A phenylalanine in a loop of the target, the first of an adjacent pair, lies against side chains from the framework and all three CDRs of the starting nanobody (VHH). The target is a DUF2922 domain-containing protein from Clostridium. None of these binders has been made or assayed, and all structures and effects on binding are computed predictions.

Target sequence: MEYILSMTFVNQADSKTTLTISGVKPDISAEEVKALMELIVEKEFFLTSKGLLTNASAAQLTQREVTKFEIK

Starting nanobody: DVQLVESGGGLVQPGGSLRLSCAASGFTSNIVLMGWFRQAPGKEREFIGAIFSDSRNPRYAVSEKGRFTISRDNSKNTLYLQMNSLRPEDTAVYYCAALAYRRDGGYPYYTDYWGQGTLVTVSS

Structure prediction before any mutation:
């Protein structure tokens, strides 16, 4: 089971920037995601072509199930 | 608390390479994000790149020109910055930073930790 977190921020050009990470822990909560996004903004992580991130906008967690078959 | 110690800085000629290390100790299991910043004399601190502890994919600042590579060992306790093709404008103090989850008195929150920095000087 693979979990993919997409975090969408507003940037200095008043447009959206999305950071996507894979392999996040399956039990990450909405509160944890929001707190993380807000600290990322506060500490000025991730300088984009549209400037710094200014605030958190949205996030989604996608669950992906992978079944591997051995084919001989 | 989390402690971060940078090492590997020094004097290097233009075109040279350096590898910086950031050793994390203390409550490192609570770290969710680690990254590198730098601050040149008279300038503001500048983001270089970062990696989430649950991911293997670093994310770099747009101003980064592909000369720097961030990696982490399997334990997630040491972050590396490989710097190649160094130029005089890369002269700066390089800082390691971590964002970590904390629980004080039952209150969860995130906070940041910073190393003391390691000086990189690129000069003929």
């Amino acid at each position: 089971m693979e979990y993919i977190l997409s975090m969408t921020f507003v940037n200095q050009a008043d447009s959206k920037t999305t950071l996507t990470i894979s392999g996040v822990k399956p039990d990450i909560s909405a509160e944890e995601v929001k707190a993380l996004m807000e600290l990322i903004v506060e500490k000025e992580f991730f300088l984009t072509s549209k400037g710094l991130l200014t605030n958190a906008s949205a996030a989604q967690l996608t669950q992906r199930e992978v079944t591997k078959f051995e084919i001989k | 608390d989390v402690q971060l110690v940078e090492s590997g800085g020094g004097l290097v000629q233009p075109g040279g390479s350096l590898r910086l290390s950031c050793a994390a100790s203390g409550f490192t299991s609570n770290i969710v994000l680690m990254g590198w910043f730098r601050q040149a004399p008279g300038k503001e601190r500048e983001f270089i790149g970062a990696i989430f502890s649950d991911s293997r994919n670093p994310r770099y600042a747009v101003s980064e020109k592909g000369r720097f590579t961030i990696s982490r060992d399997n334990s997630k306790n040491t972050l590396y910055l490989q710097m190649n093709s160094l130029r005089p404008e890369d002269t700066a103090v390089y800082y390691c930073a971590a964002l970590a989850y904390r629980r004080d008195g039952g209150y969860p929150y995130y906070t940041d930790y910073w190393g003391q920095g390691t000086l990189v000087t690129v000069s003929s």

Residues are numbered sequentially along each chain, not by an antibody scheme. The phenylalanine pair is target F45 and F46. Binder L33, F47 and A50 contact both, F37 and L99 meet F45, and F52 and R59 meet F46. Beside them, binder V62 forms a main-chain hydrogen bond with target L47. CDR2 reaches the target's strands, while CDR3 lies along a helix that includes target E32, L36, L39 and K43. Each mutant is built on, and compared with, the best design so far, called the template.

The replacement T111I in CDR3 is predicted to be very harmful. Binder T111 only grazes target L39, yet with isoleucine the complex cannot be modelled reliably. Both side chains branch at the β-carbon, so the lost hydroxyl or the added bulk may disturb the loop, but so slight a contact does not explain the result.

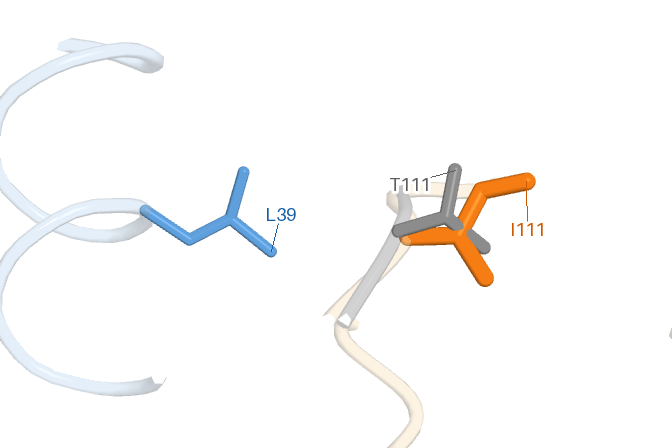
T111I overlaid on the template's pose near target L39, with the old side chain in gray, the new one in orange and the target in blue. These views use one predicted model apiece and draw its polar contacts as dashes; only those that persist from model to model count as bonds in the text.

Lengthening an acidic side chain in CDR3, D112E, is also predicted to do great harm. Binder D112 rests against target K43 and forms a salt bridge with it, whereas the mutant has no dependable placement on the target. Glutamate keeps the charge, which suggests that the reach or flexibility of the side chain matters too.

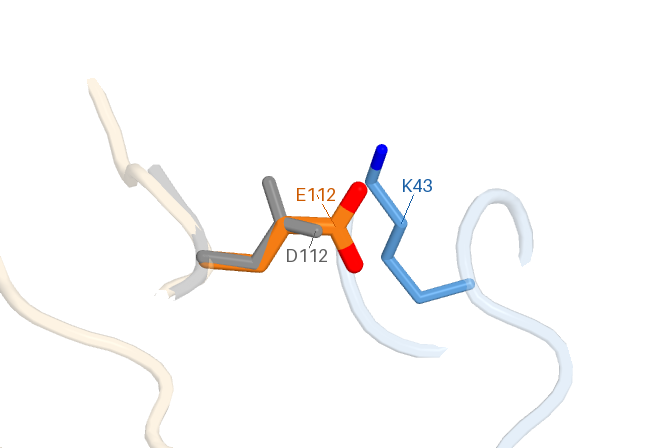
D112E beside target K43, with the mutant superimposed on the template's pose.

The double mutant F52L/Y110F is predicted to be strongly harmful. In the template, binder F52 contacts target M7, I21 and F46, and binder Y110 lies on target E32, A35 and L36. One replacement removes an aromatic ring and the other a hydroxyl, and no well-defined complex remains. Either or both could be responsible.

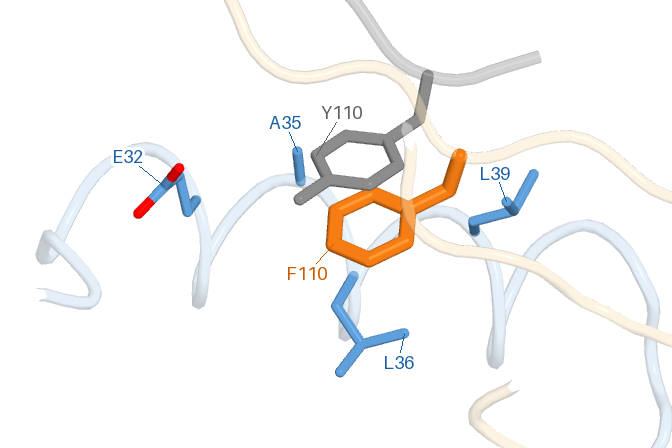
Y110F with target E32, A35, L36 and L39.

For Y110R alone, the prediction is again one of severe harm. The tyrosine ring offers a broad face to target E32, A35 and L36, while the arginine mutant cannot be placed with confidence. Arginine could in principle pair with E32, but a flexible, charged chain appears to be a poor substitute for the ring on this helix.

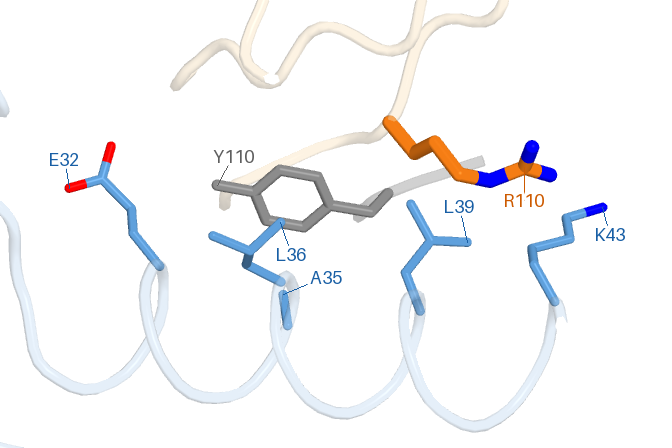
Y110R alongside target E32, A35, L36, L39 and K43.

Leucine at the same position, Y110L, is predicted to be very harmful. It is hydrophobic, as would seem to suit target A35 and L36, but the tyrosine's contacts give way to an uncertain binding mode. Hydrophobicity alone is probably insufficient, since leucine lacks the length, flatness and hydroxyl of tyrosine.

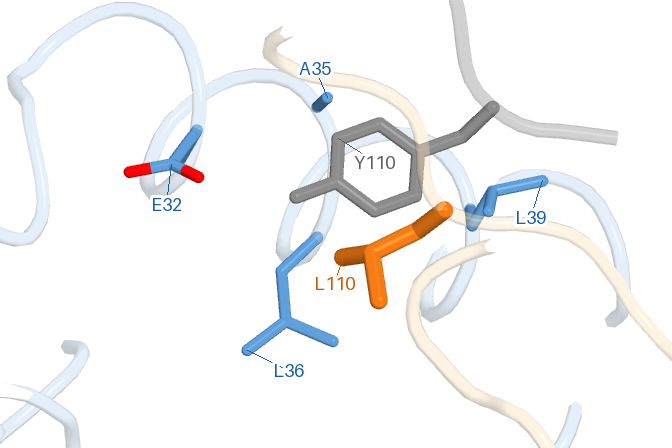
Y110L facing target E32, A35, L36 and L39.

Combining R59A with D112S is predicted to cause a great deal of harm. Binder R59 lies against target L19 and F46, and binder D112 pairs with target K43. The mutant gives up both a long packing side chain and the charge needed for the salt bridge, and it yields no trustworthy complex. The two effects cannot be separated here.

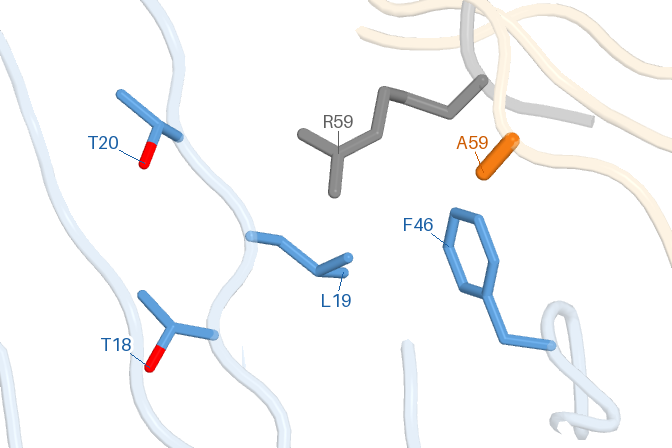
R59A near target T18, L19, T20 and F46.

The single replacement R59M is predicted to be harmful. Methionine resembles the long aliphatic stem of arginine and might be expected to cover target L19 and F46 similarly, but the mutant's position on the target is unresolved. The guanidinium group may therefore contribute something, whether shape or charge, that methionine does not supply.

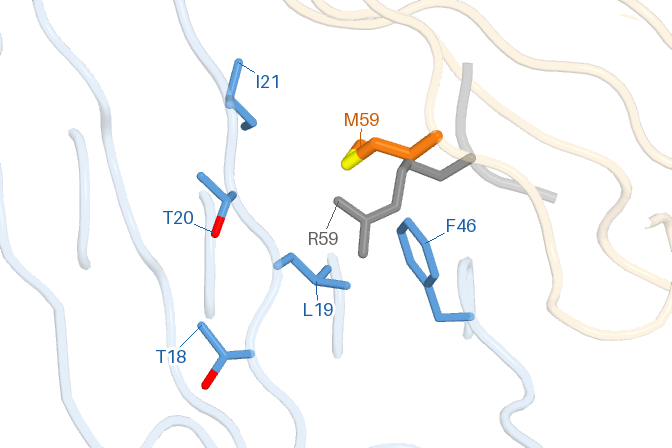
R59M with target T18, L19, T20, I21 and F46.

Shortening the same residue with R59S is predicted to be highly harmful. Serine has little surface to offer target L19 and F46, and again no reliable complex emerges. The penalty is larger than with methionine, consistent with side-chain length providing part of the arginine's value.

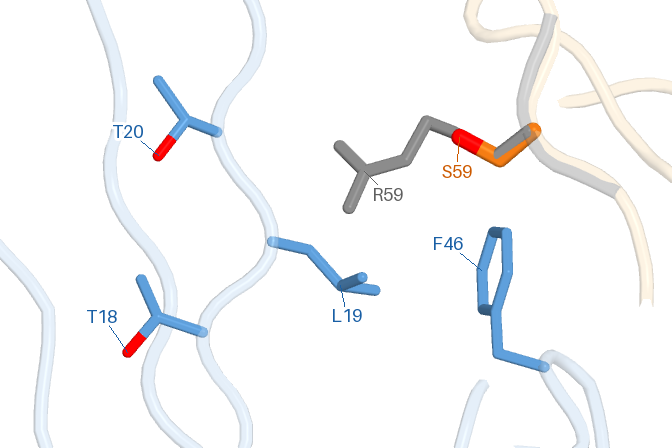
R59S laid onto the template's pose, next to target T18, L19, T20 and F46.

N57R and L99D together are predicted to be very harmful. Binder N57 in CDR2 has no consistent partner, whereas binder L99 in CDR3 sits on a hydrophobic patch formed by target L39, I40 and F45. The mutant has no settled binding mode. The cost of burying a carboxylate in that patch is a plausible cause, although a contribution from N57R cannot be excluded.

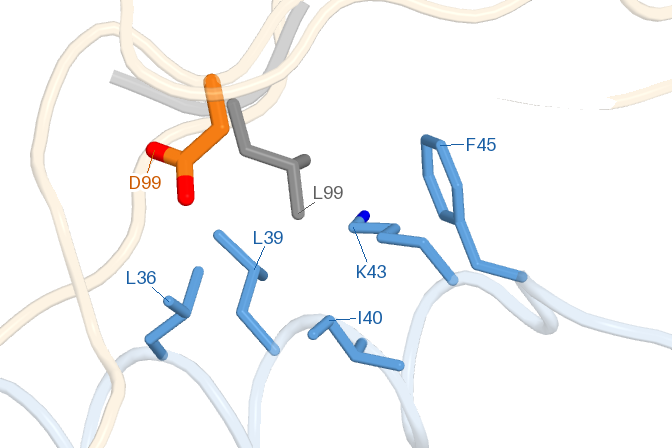
L99D superimposed on the template's pose, among target L36, L39, I40, K43 and F45.

Harm is also predicted for D54G in CDR2. Binder D54 makes only glancing contact with target S22 and G23, and the glycine mutant cannot be positioned reliably. Those contacts offer little explanation, though glycine may loosen the loop that also presents binder F52.

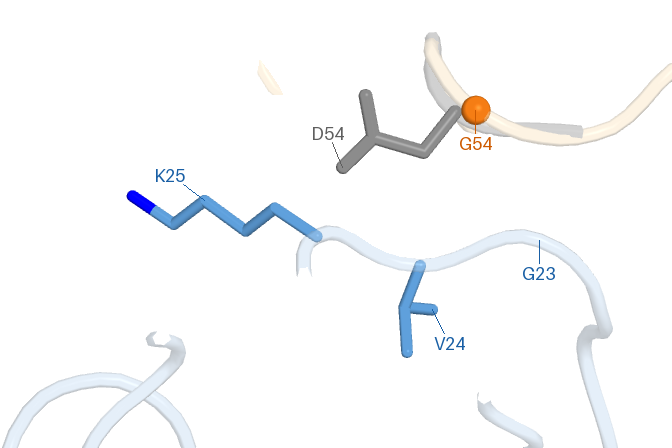
D54G overlaid on the template's pose, near target G23, V24 and K25.

Exchanging leucine for its isomer, L99I, is predicted to be very helpful. Binder I99 contacts target L39, I40 and F45, just as leucine does. Elsewhere, binder L33 loses contact with target F46, and binder A50 with target F45. Because the partners at position 99 are unchanged, the gain may come from a better fit to the patch or from β-branching that steadies the base of CDR3. This mutant becomes the template.

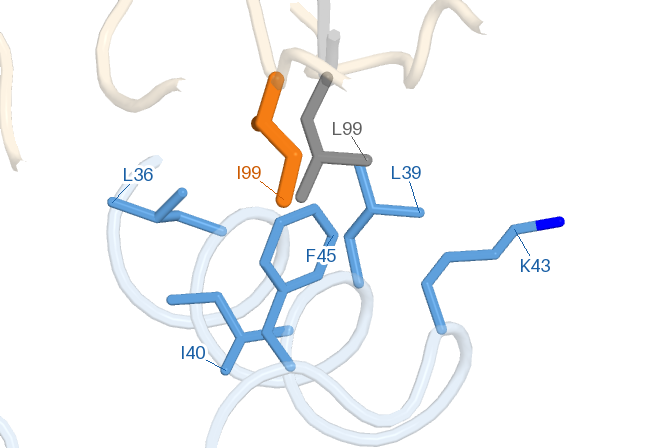
L99I among target L36, L39, I40, K43 and F45.

On the template carrying I99, D112E is predicted to be harmful. Glutamate retains both the packing and the salt bridge with target K43, but the main-chain hydrogen bond between binder V62 and target L47 is lost. Accommodating the extra methylene may shift the nanobody enough to cost an interaction elsewhere in the interface.

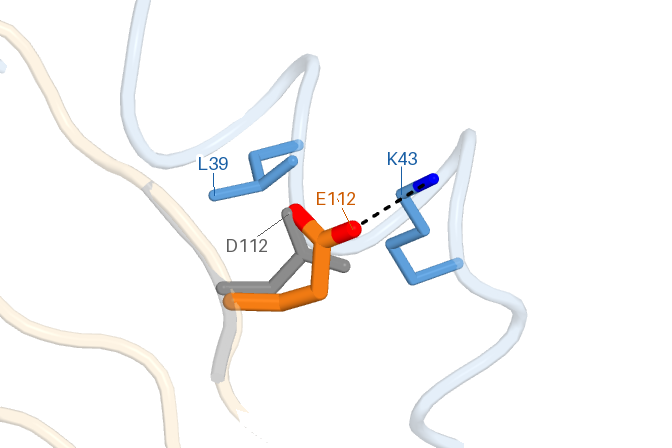
D112E with target L39 and K43.

The mutant D54L is likewise predicted to be harmful. In the current template binder D54 rests on target S22, whereas leucine contacts target G23. Binder L33 regains target F46, but binder V32 parts from target L36 and binder F47 from target L47. A bulky nonpolar side chain seems ill suited to this serine and glycine, where much of the available surface is polar.

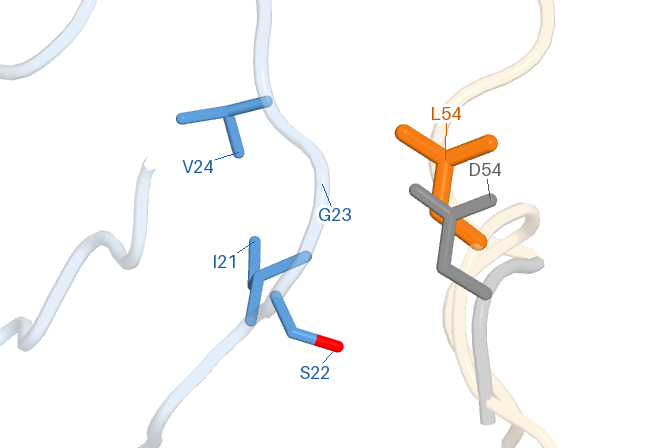
D54L beside target I21, S22, G23 and V24.

The pair N30S and D54N is predicted to be helpful. Binder position 30 in CDR1 has no persistent target contact as either residue. At position 54, packing against target S22 is replaced by a hydrogen bond to its backbone, and binder L33 also recovers contact with target F46. Asparagine is about the size of aspartate but is neutral and can donate a side-chain hydrogen bond, unlike aspartate, glycine or leucine. That is a reasonable explanation, though neither replacement is examined alone. Both are carried into the template, joining I99.

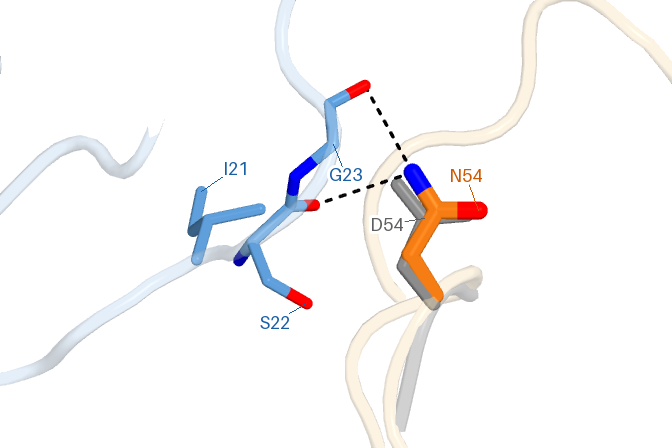
D54N next to target I21, S22 and G23.

Severe harm is predicted when L33W is combined with Y110I. Binder L33 contacts target F45 and F46, and binder Y110 covers target E32, A35 and L36. The mutant gives no credible arrangement of the two chains. Tryptophan may crowd the phenylalanine pair, and isoleucine may cover the helix poorly, as leucine appears to, but their shares in the outcome are unknown.

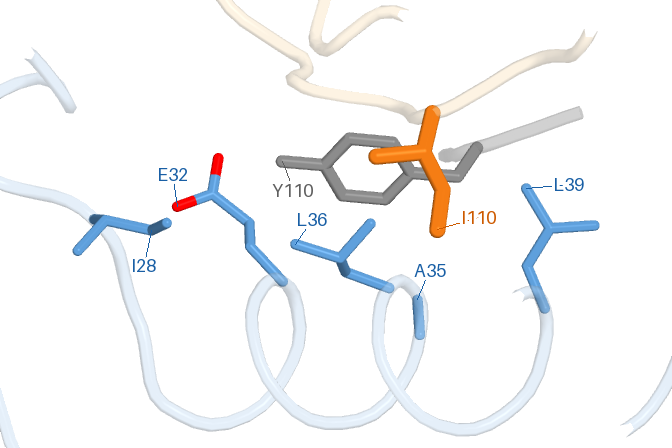
Y110I with target I28, E32, A35, L36 and L39.

In CDR3, Y101D is predicted to be helpful. Binder Y101 hydrogen-bonds to target K25 and E32, while aspartate makes no lasting contact with the target, so the benefit appears to be indirect. Binder Y109 now lies on target E31, E32 and A35, and binder R103 is no longer close to the like-charged target K25. Contacts of binder R59 with target L19 and of binder P108 with target E32 are lost. The loop probably rearranges, with better helix coverage and less repulsion outweighing these losses. The template now includes D101.

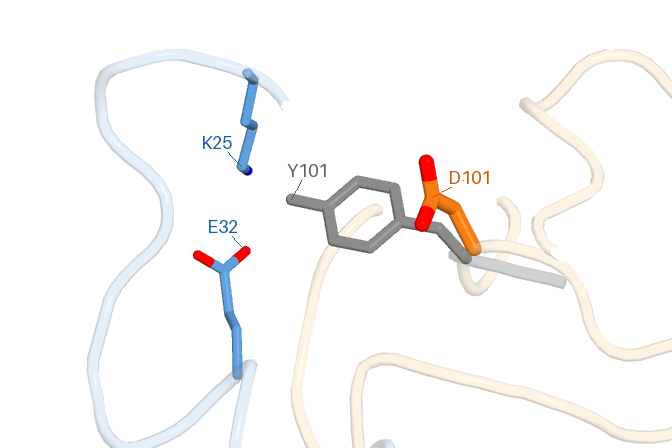
Y101D with target K25 and E32.

The replacement I99T is predicted to be strongly harmful. Binder I99 sits against target L39, I40 and F45, and with threonine the binding mode becomes indeterminate. Threonine keeps the β-branch but is smaller and polar, so branching alone seems insufficient without enough nonpolar bulk to fill the patch.

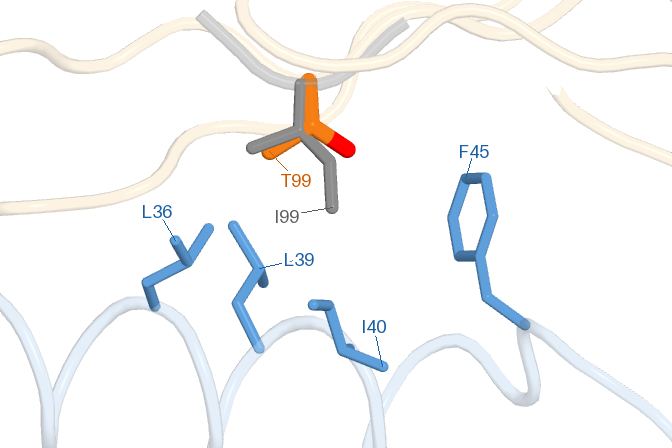
I99T laid onto the template's pose, among target L36, L39, I40 and F45.

The best design overall is the template carrying N30S, D54N, L99I and Y101D. Together these replacements are predicted to be very helpful relative to the starting nanobody, and the interface is modelled with confidence.

Final sequence: DVQLVESGGGLVQPGGSLRLSCAASGFTSSIVLMGWFRQAPGKEREFIGAIFSNSRNPRYAVSEKGRFTISRDNSKNTLYLQMNSLRPEDTAVYYCAAIADRRDGGYPYYTDYWGQGTLVTVSS

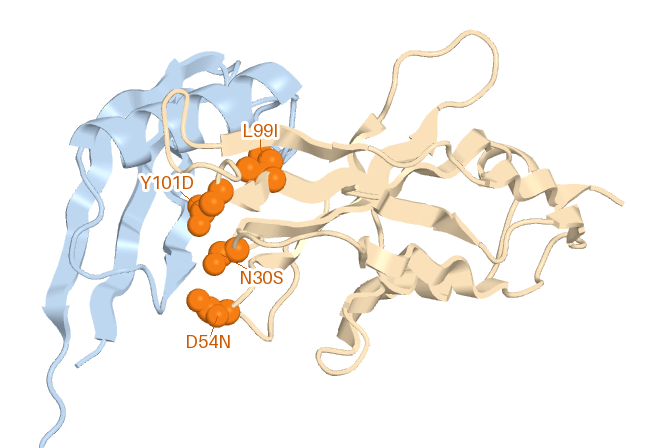
The whole final complex, with the target in pale blue, the binder in pale orange and the side chains that differ from the start as orange spheres.

The predictions favor a binder that surrounds target F45 and F46 with hydrophobic and aromatic side chains. Binder L33, F37, F47, A50 and F52 do this in the final model, with F52 extending to target M7, L19 and I21, while binder V62 pairs its backbone with that of target L47. Arginine at binder position 59 also borders F46 and is preferred to methionine and especially to serine. At position 54, the favored design has a small neutral amide, which hydrogen-bonds to the backbone of target S22 and G23.

Along the target helix, the predictions favor isoleucine at binder position 99 against target L39, I40 and F45, tyrosine at 110 over target E32, A35 and L36, and aspartate at 112 opposite target K43. Threonine is preferred to isoleucine at 111. Aspartate is preferred to tyrosine at 101, apparently because it lets binder Y109 extend the coverage of the helix.

The changes to avoid, on these predictions, are polar or charged residues at binder position 99, aliphatic or basic residues at 110, a longer acid at 112, a short side chain at 59, and glycine or leucine at 54. Chemical similarity is a weak guide at this site, where moving a branch or adding a single methylene can greatly change the predicted binding.